# Redesigning a minibinder's second helix against a polyketide cyclase

The target is a polyketide cyclase from Alphaproteobacteria.

Target sequence: MSSKPNIILADETVSIANPISNVFAFLSNHENYSLWYPGAMAVTSVDGLPQGTVGKVYQETLRLPSGRHRVFDIKVVESRTPDQFMTEGTLTPLHPRMEMRLTAKSAHETVLSLKFFSRNQSAMGRFLIGALVRGVVRRQSQAGLRKLKSLLE

Starting binder, a 67-residue minibinder: NSEEERREKIAEIIRLFERLIELAKQMIELKRRGGEESREEYFRVEDKFAAVVLEFLEKVEELEEEQ

In silico complex, binder last:
């Protein structure tokens, strides 16, 4: 087997006082990502596929805490209205995967589960990312979800 | 001048490692000092540290791919 399991970097949950269809529509338009996730300066479509389509590709511009900018592609790998939206990015060496799952707690309240993973396959990369990067991604994800809740309520 | 490019990459990896050590020392001192202000600065420095870890890994992976 050439592929090792993904390394979990964040596993966070938020409750949003908004119906699941509205929350999903906002999230599955991935160009909205830069409105809520820390450091994501812009996410723009690079193809003509509709928002929420599996296979759609975006380009993200990310400002790292070091001040460095990175530009990379994000592809939608799973999208199921109203409750699943998942992407994978080309950002080396992290090779990020994002999973969003939504549950309607009521007609007017949504629970969002956000998970981030690294798909890095090297022994040193997996160790260093797990030991030294996970905590920062967790804090970024927590801050992002607080912003998202504020935007959607 | 492939050998010169390799030496420059190794030198950059070493500089990034030295940067990681410096940031780690700052985090250790901030944790030892304590208090809310030091805690906030700790997280700011930790964010930089993680970004440099990723840069370090990127350079190491680039060197490995040239084998």
């Amino acid at each position: 087997m050439s592929s090792k399991p993904n390394i979990i970097l964040a596993d966070e949950t938020v409750s949003i006082a908004n119906p699941i269809s509205n929350v999903f529509a906002f999230l599955s338009n991935h160009e909205n990502y830069s409105l809520w996730y820390p450091g994501a300066m812009a996410v723009t479509s690079v193809d003509g596929l509709p928002q929420g389509t599996v296979g759609k590709v975006y380009q993200e511009t990310l400002r790292l805490p070091s001040g460095r900018h990175r530009v990379f592609d994000i592809k939608v790998v799973e999208s199921r209205t109203p409750d699943q939206f998942m992407t994978e990015g080309t950002l080396t060496p992290l090779h990020p995967r994002m999973e969003m799952r939504l549950t309607a707690k009521s007609a007017h309240e949504t629970v969002l589960s956000l998970k981030f993973f690294s798909r890095n396959q090297s022994a040193m990369g997996r160790f260093l990312i797990g030991a030294l990067v996970r905590g920062v991604v967790r804090r970024q994800s927590q801050a992002g979800l607080r912003k998202l809740k504020s935007l959607l309520e | 001048n492939s050998e010169e490019e390799r030496r420059e990459k190794i030198a950059e990896i070493i500089r990034l490692f030295e940067r990681l050590i410096e940031l780690a020392k700052q985090m250790i001192e901030l944790k030892r000092r304590g208090g809310e202000e030091s805690r906030e600065e700790y997280f700011r420095v930790e964010d930089k540290f993680a970004a440099v870890v990723l840069e370090f890994l990127e350079k190491v992976e680039e060197l490995e791919e040239e084998q």

All structures and all binding outcomes described here come from computation; none has been measured.

## V53S

Variant V53S is predicted to behave as a badly compromised binder next to the starting design, which is the first running best. V53 sits in the binder's second helix, where its side chain rests against L132 and V133 of the target. With serine there, the model no longer places the residue with any confidence. A likely reason is that serine is too small and too polar to replace valine's greasy contact with two hydrophobic target residues. The starting design stays the running best.

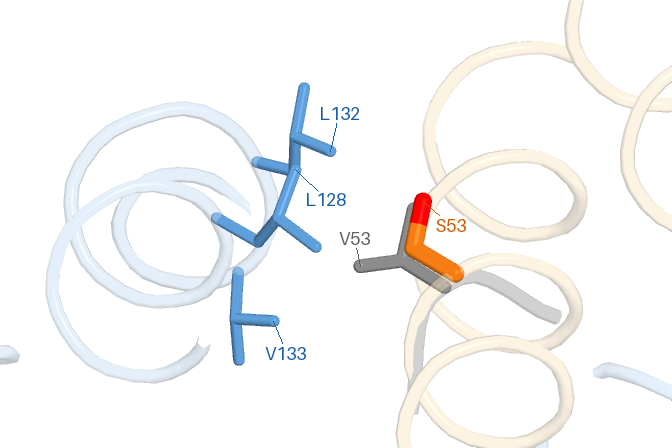
Binder swap V53S beside target residues L128, L132 and V133, with the old side chain in gray, the new one in orange and the target in blue. Here and below, any dashes link polar atoms that lie close in one sampled model; only those that persist from model to model count as bonds in the text.

## A50L and E58M

With A50L and E58M made together, the binder's predicted affinity for the target drops sharply. Both positions are in the binder's second helix. A50 lies against target residues V133 and V136, and leucine keeps only the V136 contact. E58 starts with salt bridges to R68 and R70 of the target and a hydrogen bond to T92; methionine leaves only faint contact with R70, T92 and P93. Nearby, the binder's D47 also loses its salt bridge to the target's R139. The loss of negative charge facing arginines probably hurts, but the round cannot divide the blame between the two swaps. Neither is carried forward.

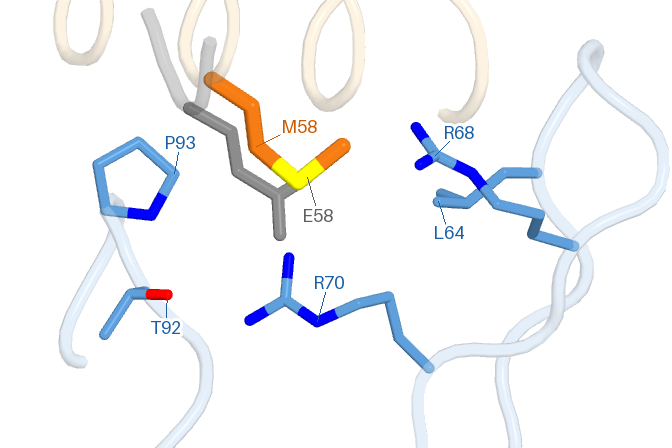
Binder swap E58M near target residues L64, R68, R70, T92 and P93.

## L57W

Following L57W, the complex with the target is predicted to be far less stable. In the running best, L57 of the binder's second helix nestles among P93, M124, G125, L128 and I129 of the target, a mostly hydrophobic group. Tryptophan is hydrophobic too, yet the model cannot settle on a position for it. Its much larger side chain may simply be more than this space accepts. Leucine stays in the running best.

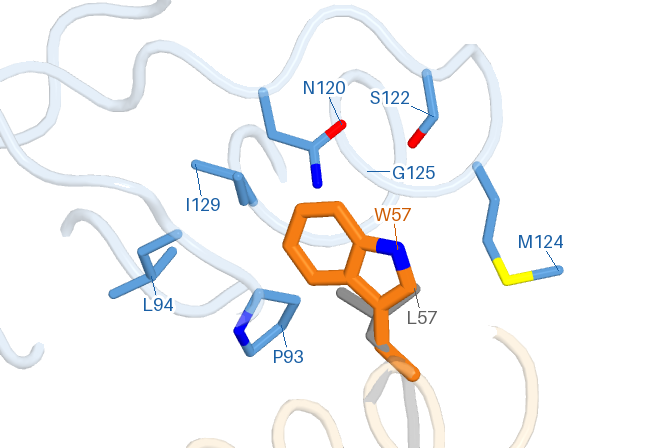
Binder swap L57W near target residues P93, L94, N120, S122, M124, G125 and I129.

## F43G and E61A

Together, F43G and E61A render the binder much less potent, by prediction, at binding the target. The two residues lie well apart on the binder's second helix. F43 covers the target's R139 with its aromatic ring, while E61 forms a hydrogen bond with the target's N120. Glycine has no side chain to lay over the arginine, and alanine has no polar group to offer the asparagine; neither new residue is placed confidently. Both losses are plausible causes, and nothing here separates them. The running best keeps F43 and E61.

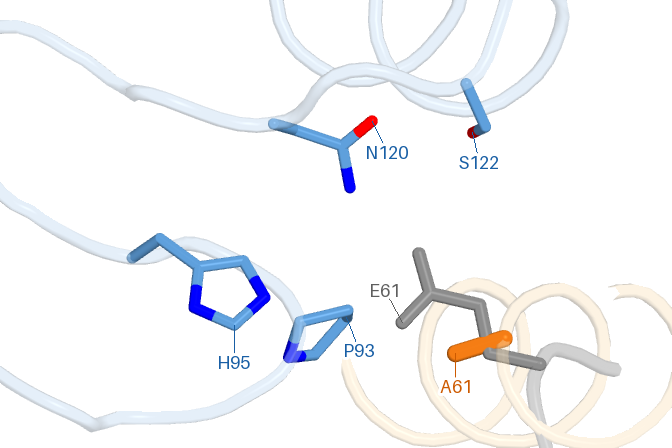
Binder swap E61A near target residues P93, H95, N120 and S122.

## A51E

Variant A51E is predicted to behave as an improved binder. A51, in the second helix, only grazes target residues L64, P65 and S66. Glutamate in its place lies firmly against all three, forms a salt bridge with the target's R68, and hydrogen-bonds to S66 through both that residue's backbone and its side chain. Elsewhere, the binder's L54 picks up contact with I129 of the target while L57 gives up L128. The most likely source of the gain is the new negative charge beside a positively charged arginine. A51E enters the running best, and later rounds build on it.

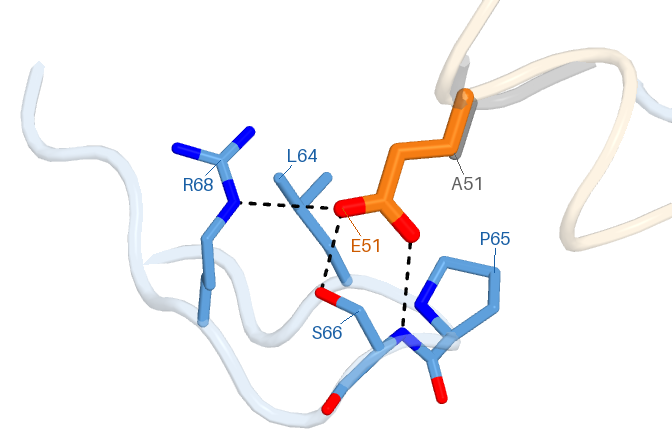
Binder swap A51E near target residues L64, P65, S66 and R68.

## F43W

With F43W, the binder's predicted affinity for the target is maintained. This position in the second helix faces the target's R139, and tryptophan rests against that arginine just as phenylalanine does. Both side chains are large, flat and aromatic, which probably explains why the exchange makes so little difference. Since it brings no predicted advantage, the running best keeps phenylalanine.

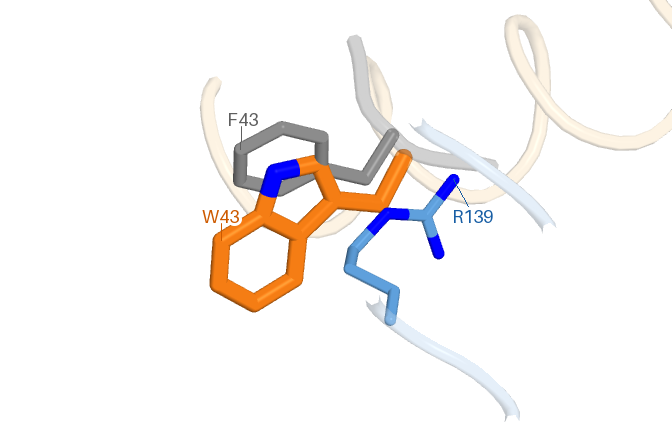
Binder swap F43W against target residue R139.

## D47W

Following D47W, the complex with the target is predicted to be less stable. D47 of the binder's second helix touches the target's P65 and makes a salt bridge with R139. Tryptophan keeps the proline contact and reaches two more target residues, V136 and Q140, but it carries no charge to pair with the arginine. The added surface apparently does not make up for the lost salt bridge. D47 stays in the running best.

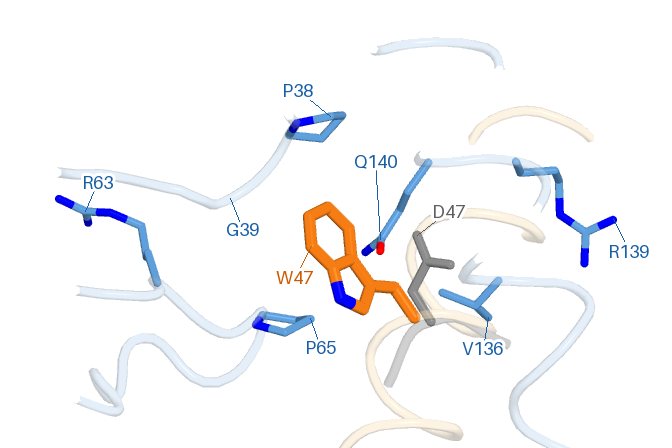
Binder swap D47W near target residues P38, G39, R63, P65, V136, R139 and Q140.

## E51Y and L57Y

Together, E51Y and L57Y render the binder far less potent, by prediction, at binding the target. At position 51, tyrosine finds hydrophobic neighbors in the target, touching L64, P65, L94 and V136, but the salt bridge to R68 and the hydrogen bonds to S66 disappear. At position 57, tyrosine gains a hydrogen bond to the target's S122 and contact with L128, while giving up P93 and I129. Contacts made by neighboring binder residues shift as well. Losing the acid opposite R68 is a reasonable suspect, though the effect of L57Y cannot be told apart from it. The running best is unchanged.

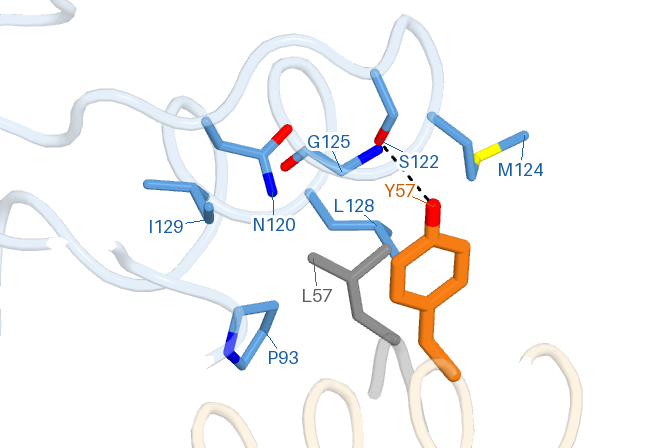
Binder swap L57Y near target residues P93, N120, S122, M124, G125, L128 and I129.

## F43I and E51D

The variant carrying F43I and E51D is predicted to behave as a severely compromised binder. What is striking is how little the contacts change. Isoleucine at 43 still rests on the target's R139. Aspartate at 51 still makes the salt bridge to R68 and the hydrogen bonds to S66, losing only its packing against S66, and the binder's E61 even adds a hydrogen bond to the target's S122. Isoleucine lacks the aromatic ring and aspartate is shorter than glutamate, but the contacts do not account for so large a drop. Neither swap is adopted.

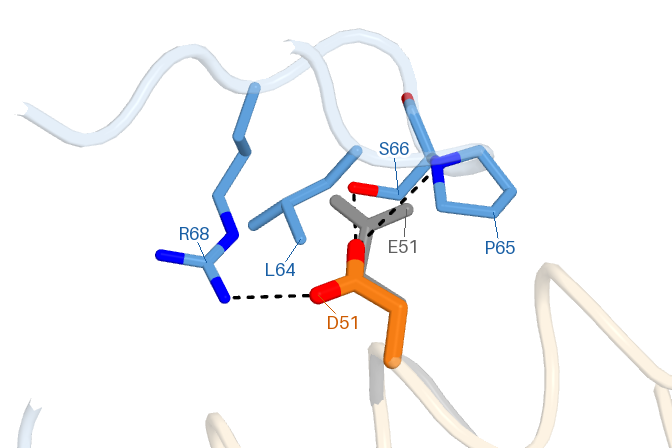
Binder swap E51D near target residues L64, P65, S66 and R68.

## D47H and E51Q

With D47H and E51Q in place, the binder's predicted affinity for the target falls steeply. Histidine at 47 keeps touching the target's P65 and adds V136 and a hydrogen bond to Q140, but loses the salt bridge to R139. Glutamine at 51 has nearly the shape of glutamate without its charge; it stays against L64 and P65 while its links to S66 and R68 vanish. The round thus removes two acids that face arginines on the target, a likely cause of the drop, though the share of each is unknown. Both acids remain in the running best.

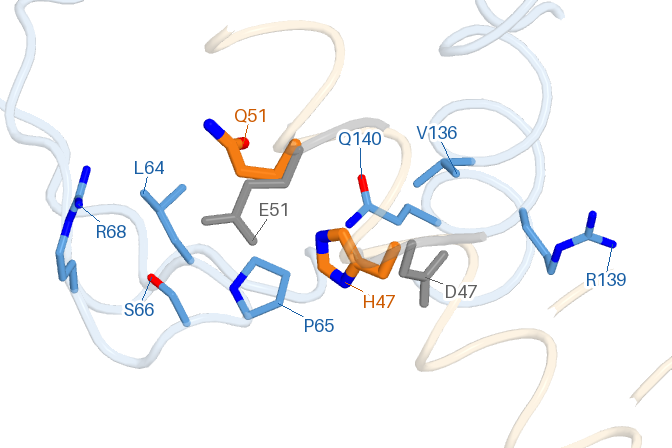
Binder swaps D47H and E51Q near target residues L64, P65, S66, R68, V136, R139 and Q140.

## E51V

Following E51V, the complex with the target is predicted to be less stable. This swap stands alone, so it tests position 51 directly. Valine keeps contact with the target's P65 but loses L64, the hydrogen bonds to S66 and the salt bridge to R68. A new hydrogen bond between the binder's E61 and the target's S122 does not rescue the design. A short hydrophobic side chain probably cannot replace a charged one beside an arginine. Glutamate stays.

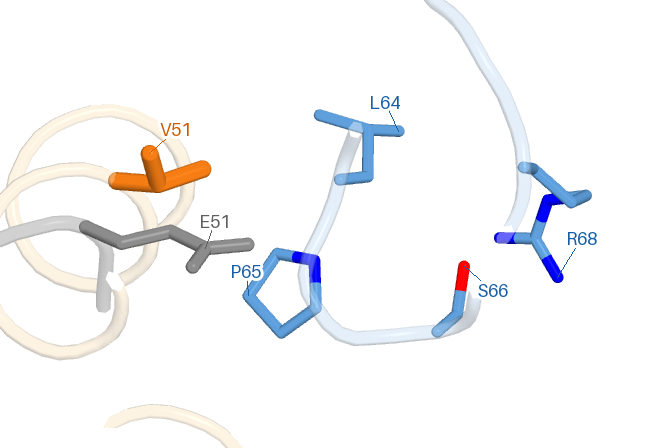
Binder swap E51V near target residues L64, P65, S66 and R68.

## V60S

V60S renders the binder neither more nor less potent, by prediction, at binding the target. V60 lies toward the end of the stretch of helix 2 that meets the target, and it only brushes M124. Serine does the same. With so little contact to begin with, the change from hydrophobic to polar probably has little to disturb. The binder's E61 gains a hydrogen bond to the target's S122, without a visible benefit in the prediction. The running best keeps valine.

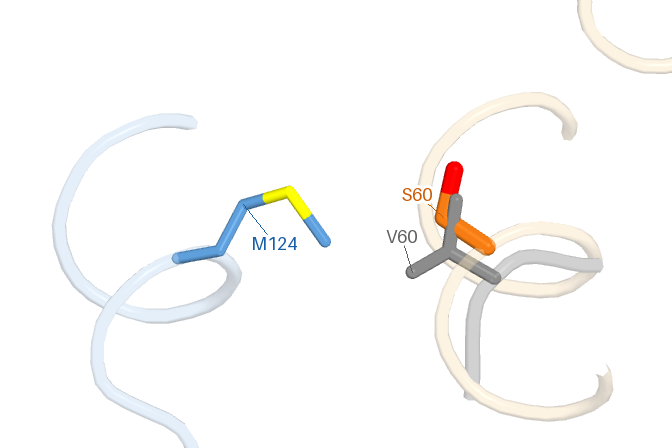
Binder swap V60S near target residue M124.

## V53F and E61A

The variant carrying V53F and E61A is predicted to behave as a much poorer binder than the running best. Phenylalanine at 53 reaches more of the target than valine does, touching L128, I129, L132 and V133. At the same time, the binder's F56 loses L128 and its L57 loses M124, so the larger ring may be displacing its neighbors. Alanine at 61 gives up the hydrogen bond to the target's N120 and holds no steady contact. Either swap could be responsible, and neither is kept.

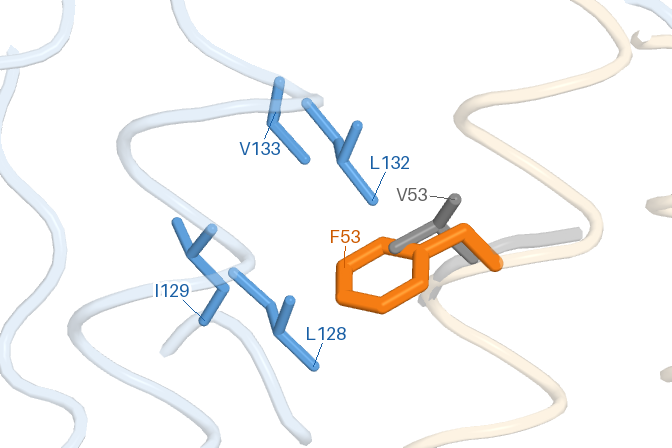
Binder swap V53F near target residues L128, I129, L132 and V133.

## E51S

With E51S, the binder's predicted affinity for the target decreases. Serine at 51 keeps a hydrogen bond to the target's S66 but loses the packing against L64, P65 and S66 and the salt bridge to R68. The binder's L54 also lets go of I129. Serine is polar, but it is short and uncharged, so it probably cannot do glutamate's work next to the arginine. The running best still carries E51.

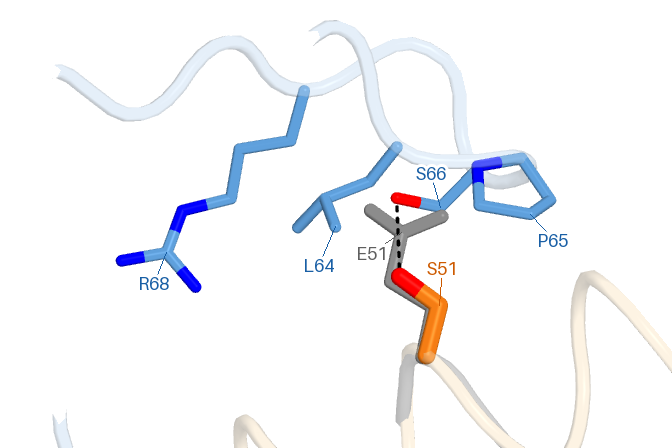
Binder swap E51S near target residues L64, P65, S66 and R68.

## L57F

Following L57F, the complex with the target is predicted to be equally stable. Phenylalanine keeps the target's P93 and I129, adds L128, and loses M124 and G125. Around it, the binder's L54 trades I129 and V133 for L94, F56 loses L128, and the backbone of F43 forms a hydrogen bond to R139. These gains and losses seem to balance, perhaps because one hydrophobic side chain of moderate size has replaced another. Leucine stays in the running best.

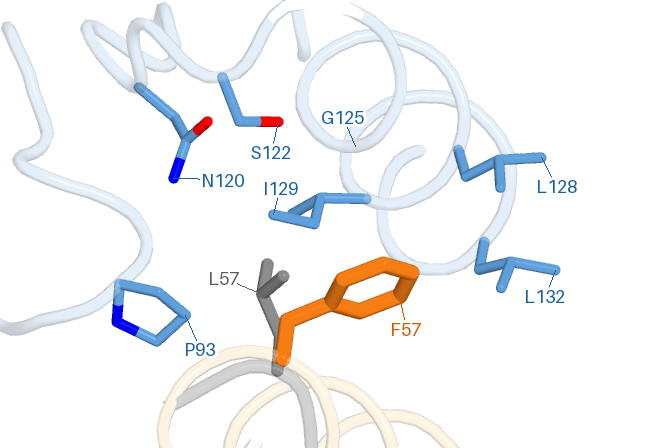
Binder swap L57F near target residues P93, N120, S122, G125, L128, I129 and L132.

## F56I

F56I renders the binder neither more nor less potent, by prediction, at binding the target. F56 touches the target's L128 from the second helix. Isoleucine, smaller and not aromatic, makes no lasting contact with the target, while the binder's K48 comes to rest on P65. The phenylalanine's contact with L128 therefore seems to contribute little to predicted binding. The running best keeps F56.

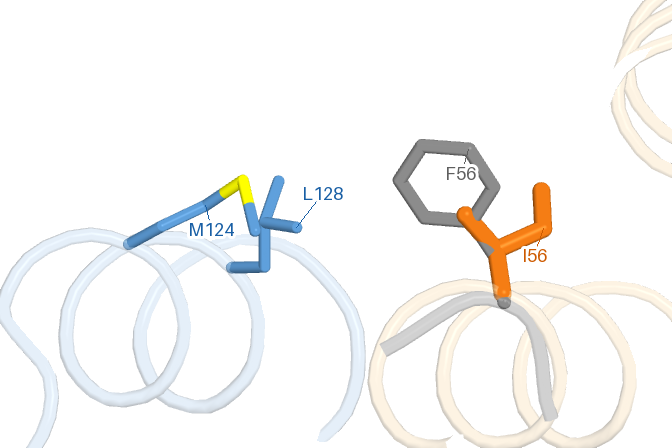
Binder swap F56I near target residues M124 and L128.

## L54H and E58W

The variant carrying L54H and E58W is predicted to behave as a drastically weakened binder. L54 lies against P93, I129 and V133 of the target; E58 pairs with R70, hydrogen-bonds to T92 and touches P93. Once both are swapped, the model places neither new side chain confidently. Histidine is a more polar partner for that hydrophobic patch, and tryptophan brings no charge to the arginine, so each change could plausibly do harm. The round does not say which matters more. L54 and E58 remain.

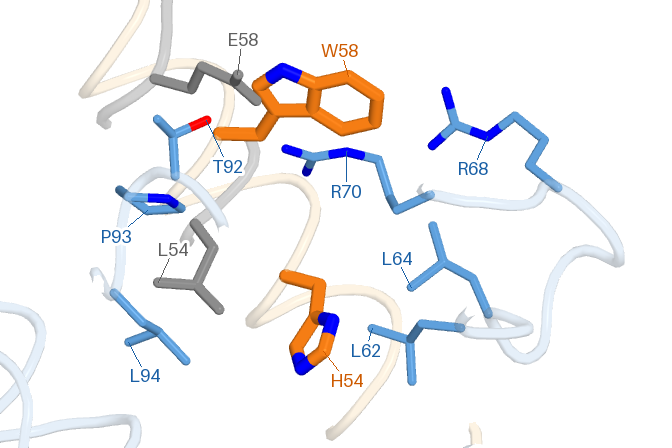
Binder swaps L54H and E58W near target residues L62, L64, R68, R70, T92, P93 and L94.

## V53K

With V53K, the binder's predicted affinity for the target collapses. In the running best, V53 rests on the target's L132. Lysine turns to L128 instead, touching it and hydrogen-bonding to its backbone. Other binder residues shift too: E46 meets L132, L57 meets L128, and L54 exchanges I129 for L94. New contacts do not save the design, probably because a charged side chain is poorly suited to such hydrophobic surroundings. Valine stays.

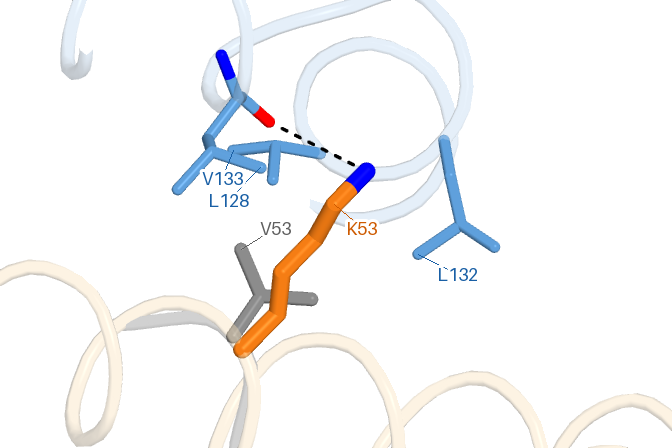
Binder swap V53K near target residues L128, L132 and V133.

## K48I and L57V

Following K48I and L57V together, the complex with the target is predicted to be more stable. K48, in the second helix, barely meets the target's P65, whereas isoleucine lies firmly against it. At 57, the shorter valine keeps P93, M124 and G125 and exchanges I129 for L128. The binder's E61 gains contact and a hydrogen bond with the target's S122, while E51 loses its packing against S66 but keeps its polar links. A hydrophobic side chain beside the proline may help, but the two swaps are not separated, so the credit is shared. Both join A51E in the running best.

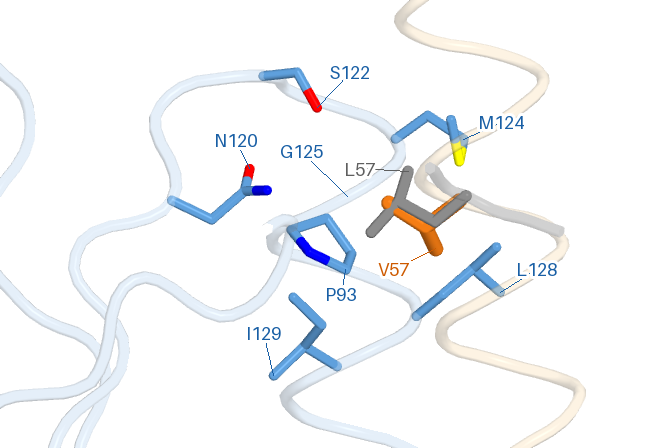
Binder swap L57V near target residues P93, N120, S122, M124, G125, L128 and I129.

## The overall best design

The best design overall carries A51E, K48I and L57V, and is predicted to bind far better than the starting binder.

Final binder sequence: NSEEERREKIAEIIRLFERLIELAKQMIELKRRGGEESREEYFRVEDIFAEVVLEFVEKVEELEEEQ

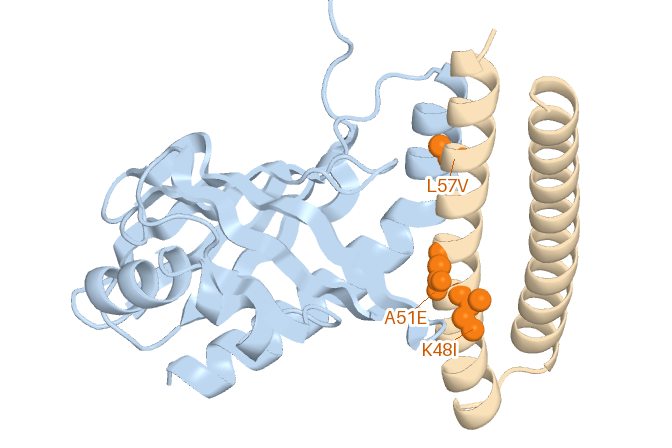
The whole final complex, with the target in pale blue, the binder in pale orange, and the swapped side chains K48I, A51E and L57V as orange spheres.

## What this target wants from a binder

The predictions favor a helix that sets a hydrophobic strip against the target's P93, M124, L128, I129, L132 and V133, with acids placed to meet its arginines.

Position 51 is the clearest lesson. Glutamate beside R68 is predicted to beat alanine, and valine or serine alone gives ground. Tyrosine, glutamine and aspartate also appear in losing designs, but always with a second swap. Aspartate keeps the charge, so charge alone may not be enough.

Position 47 favors aspartate, which pairs with R139; tryptophan alone is predicted to weaken binding, and histidine does badly in a pair. Glutamate at 58, facing R70 and T92, looks worth keeping, as does E61 near N120 and S122, though both were changed only alongside other residues.

Position 53 wants a modest hydrophobic side chain. Serine and lysine each cost a great deal in the predictions, and phenylalanine fares badly in a pair. Position 57 accepts leucine or phenylalanine about equally, and valine appears in the best design, but tryptophan is best avoided. Leucine at 54 and alanine at 50 are sensible to keep, on the weaker evidence of paired swaps.

Position 43 takes phenylalanine or tryptophan over R139. Isoleucine and glycine both sit in losing pairs, so the need for an aromatic ring is likely rather than shown. Isoleucine at 48, against P65, is promising but not tested alone.

Positions 56 and 60 are tolerant: F56I and V60S leave predicted binding about level, which makes them reasonable places to adjust other properties. The broader caution is that extra contact is no guarantee of a better prediction. D47W and V53K both find new target neighbors and still lose, so a new side chain should suit the chemistry it meets, and not merely touch more of it.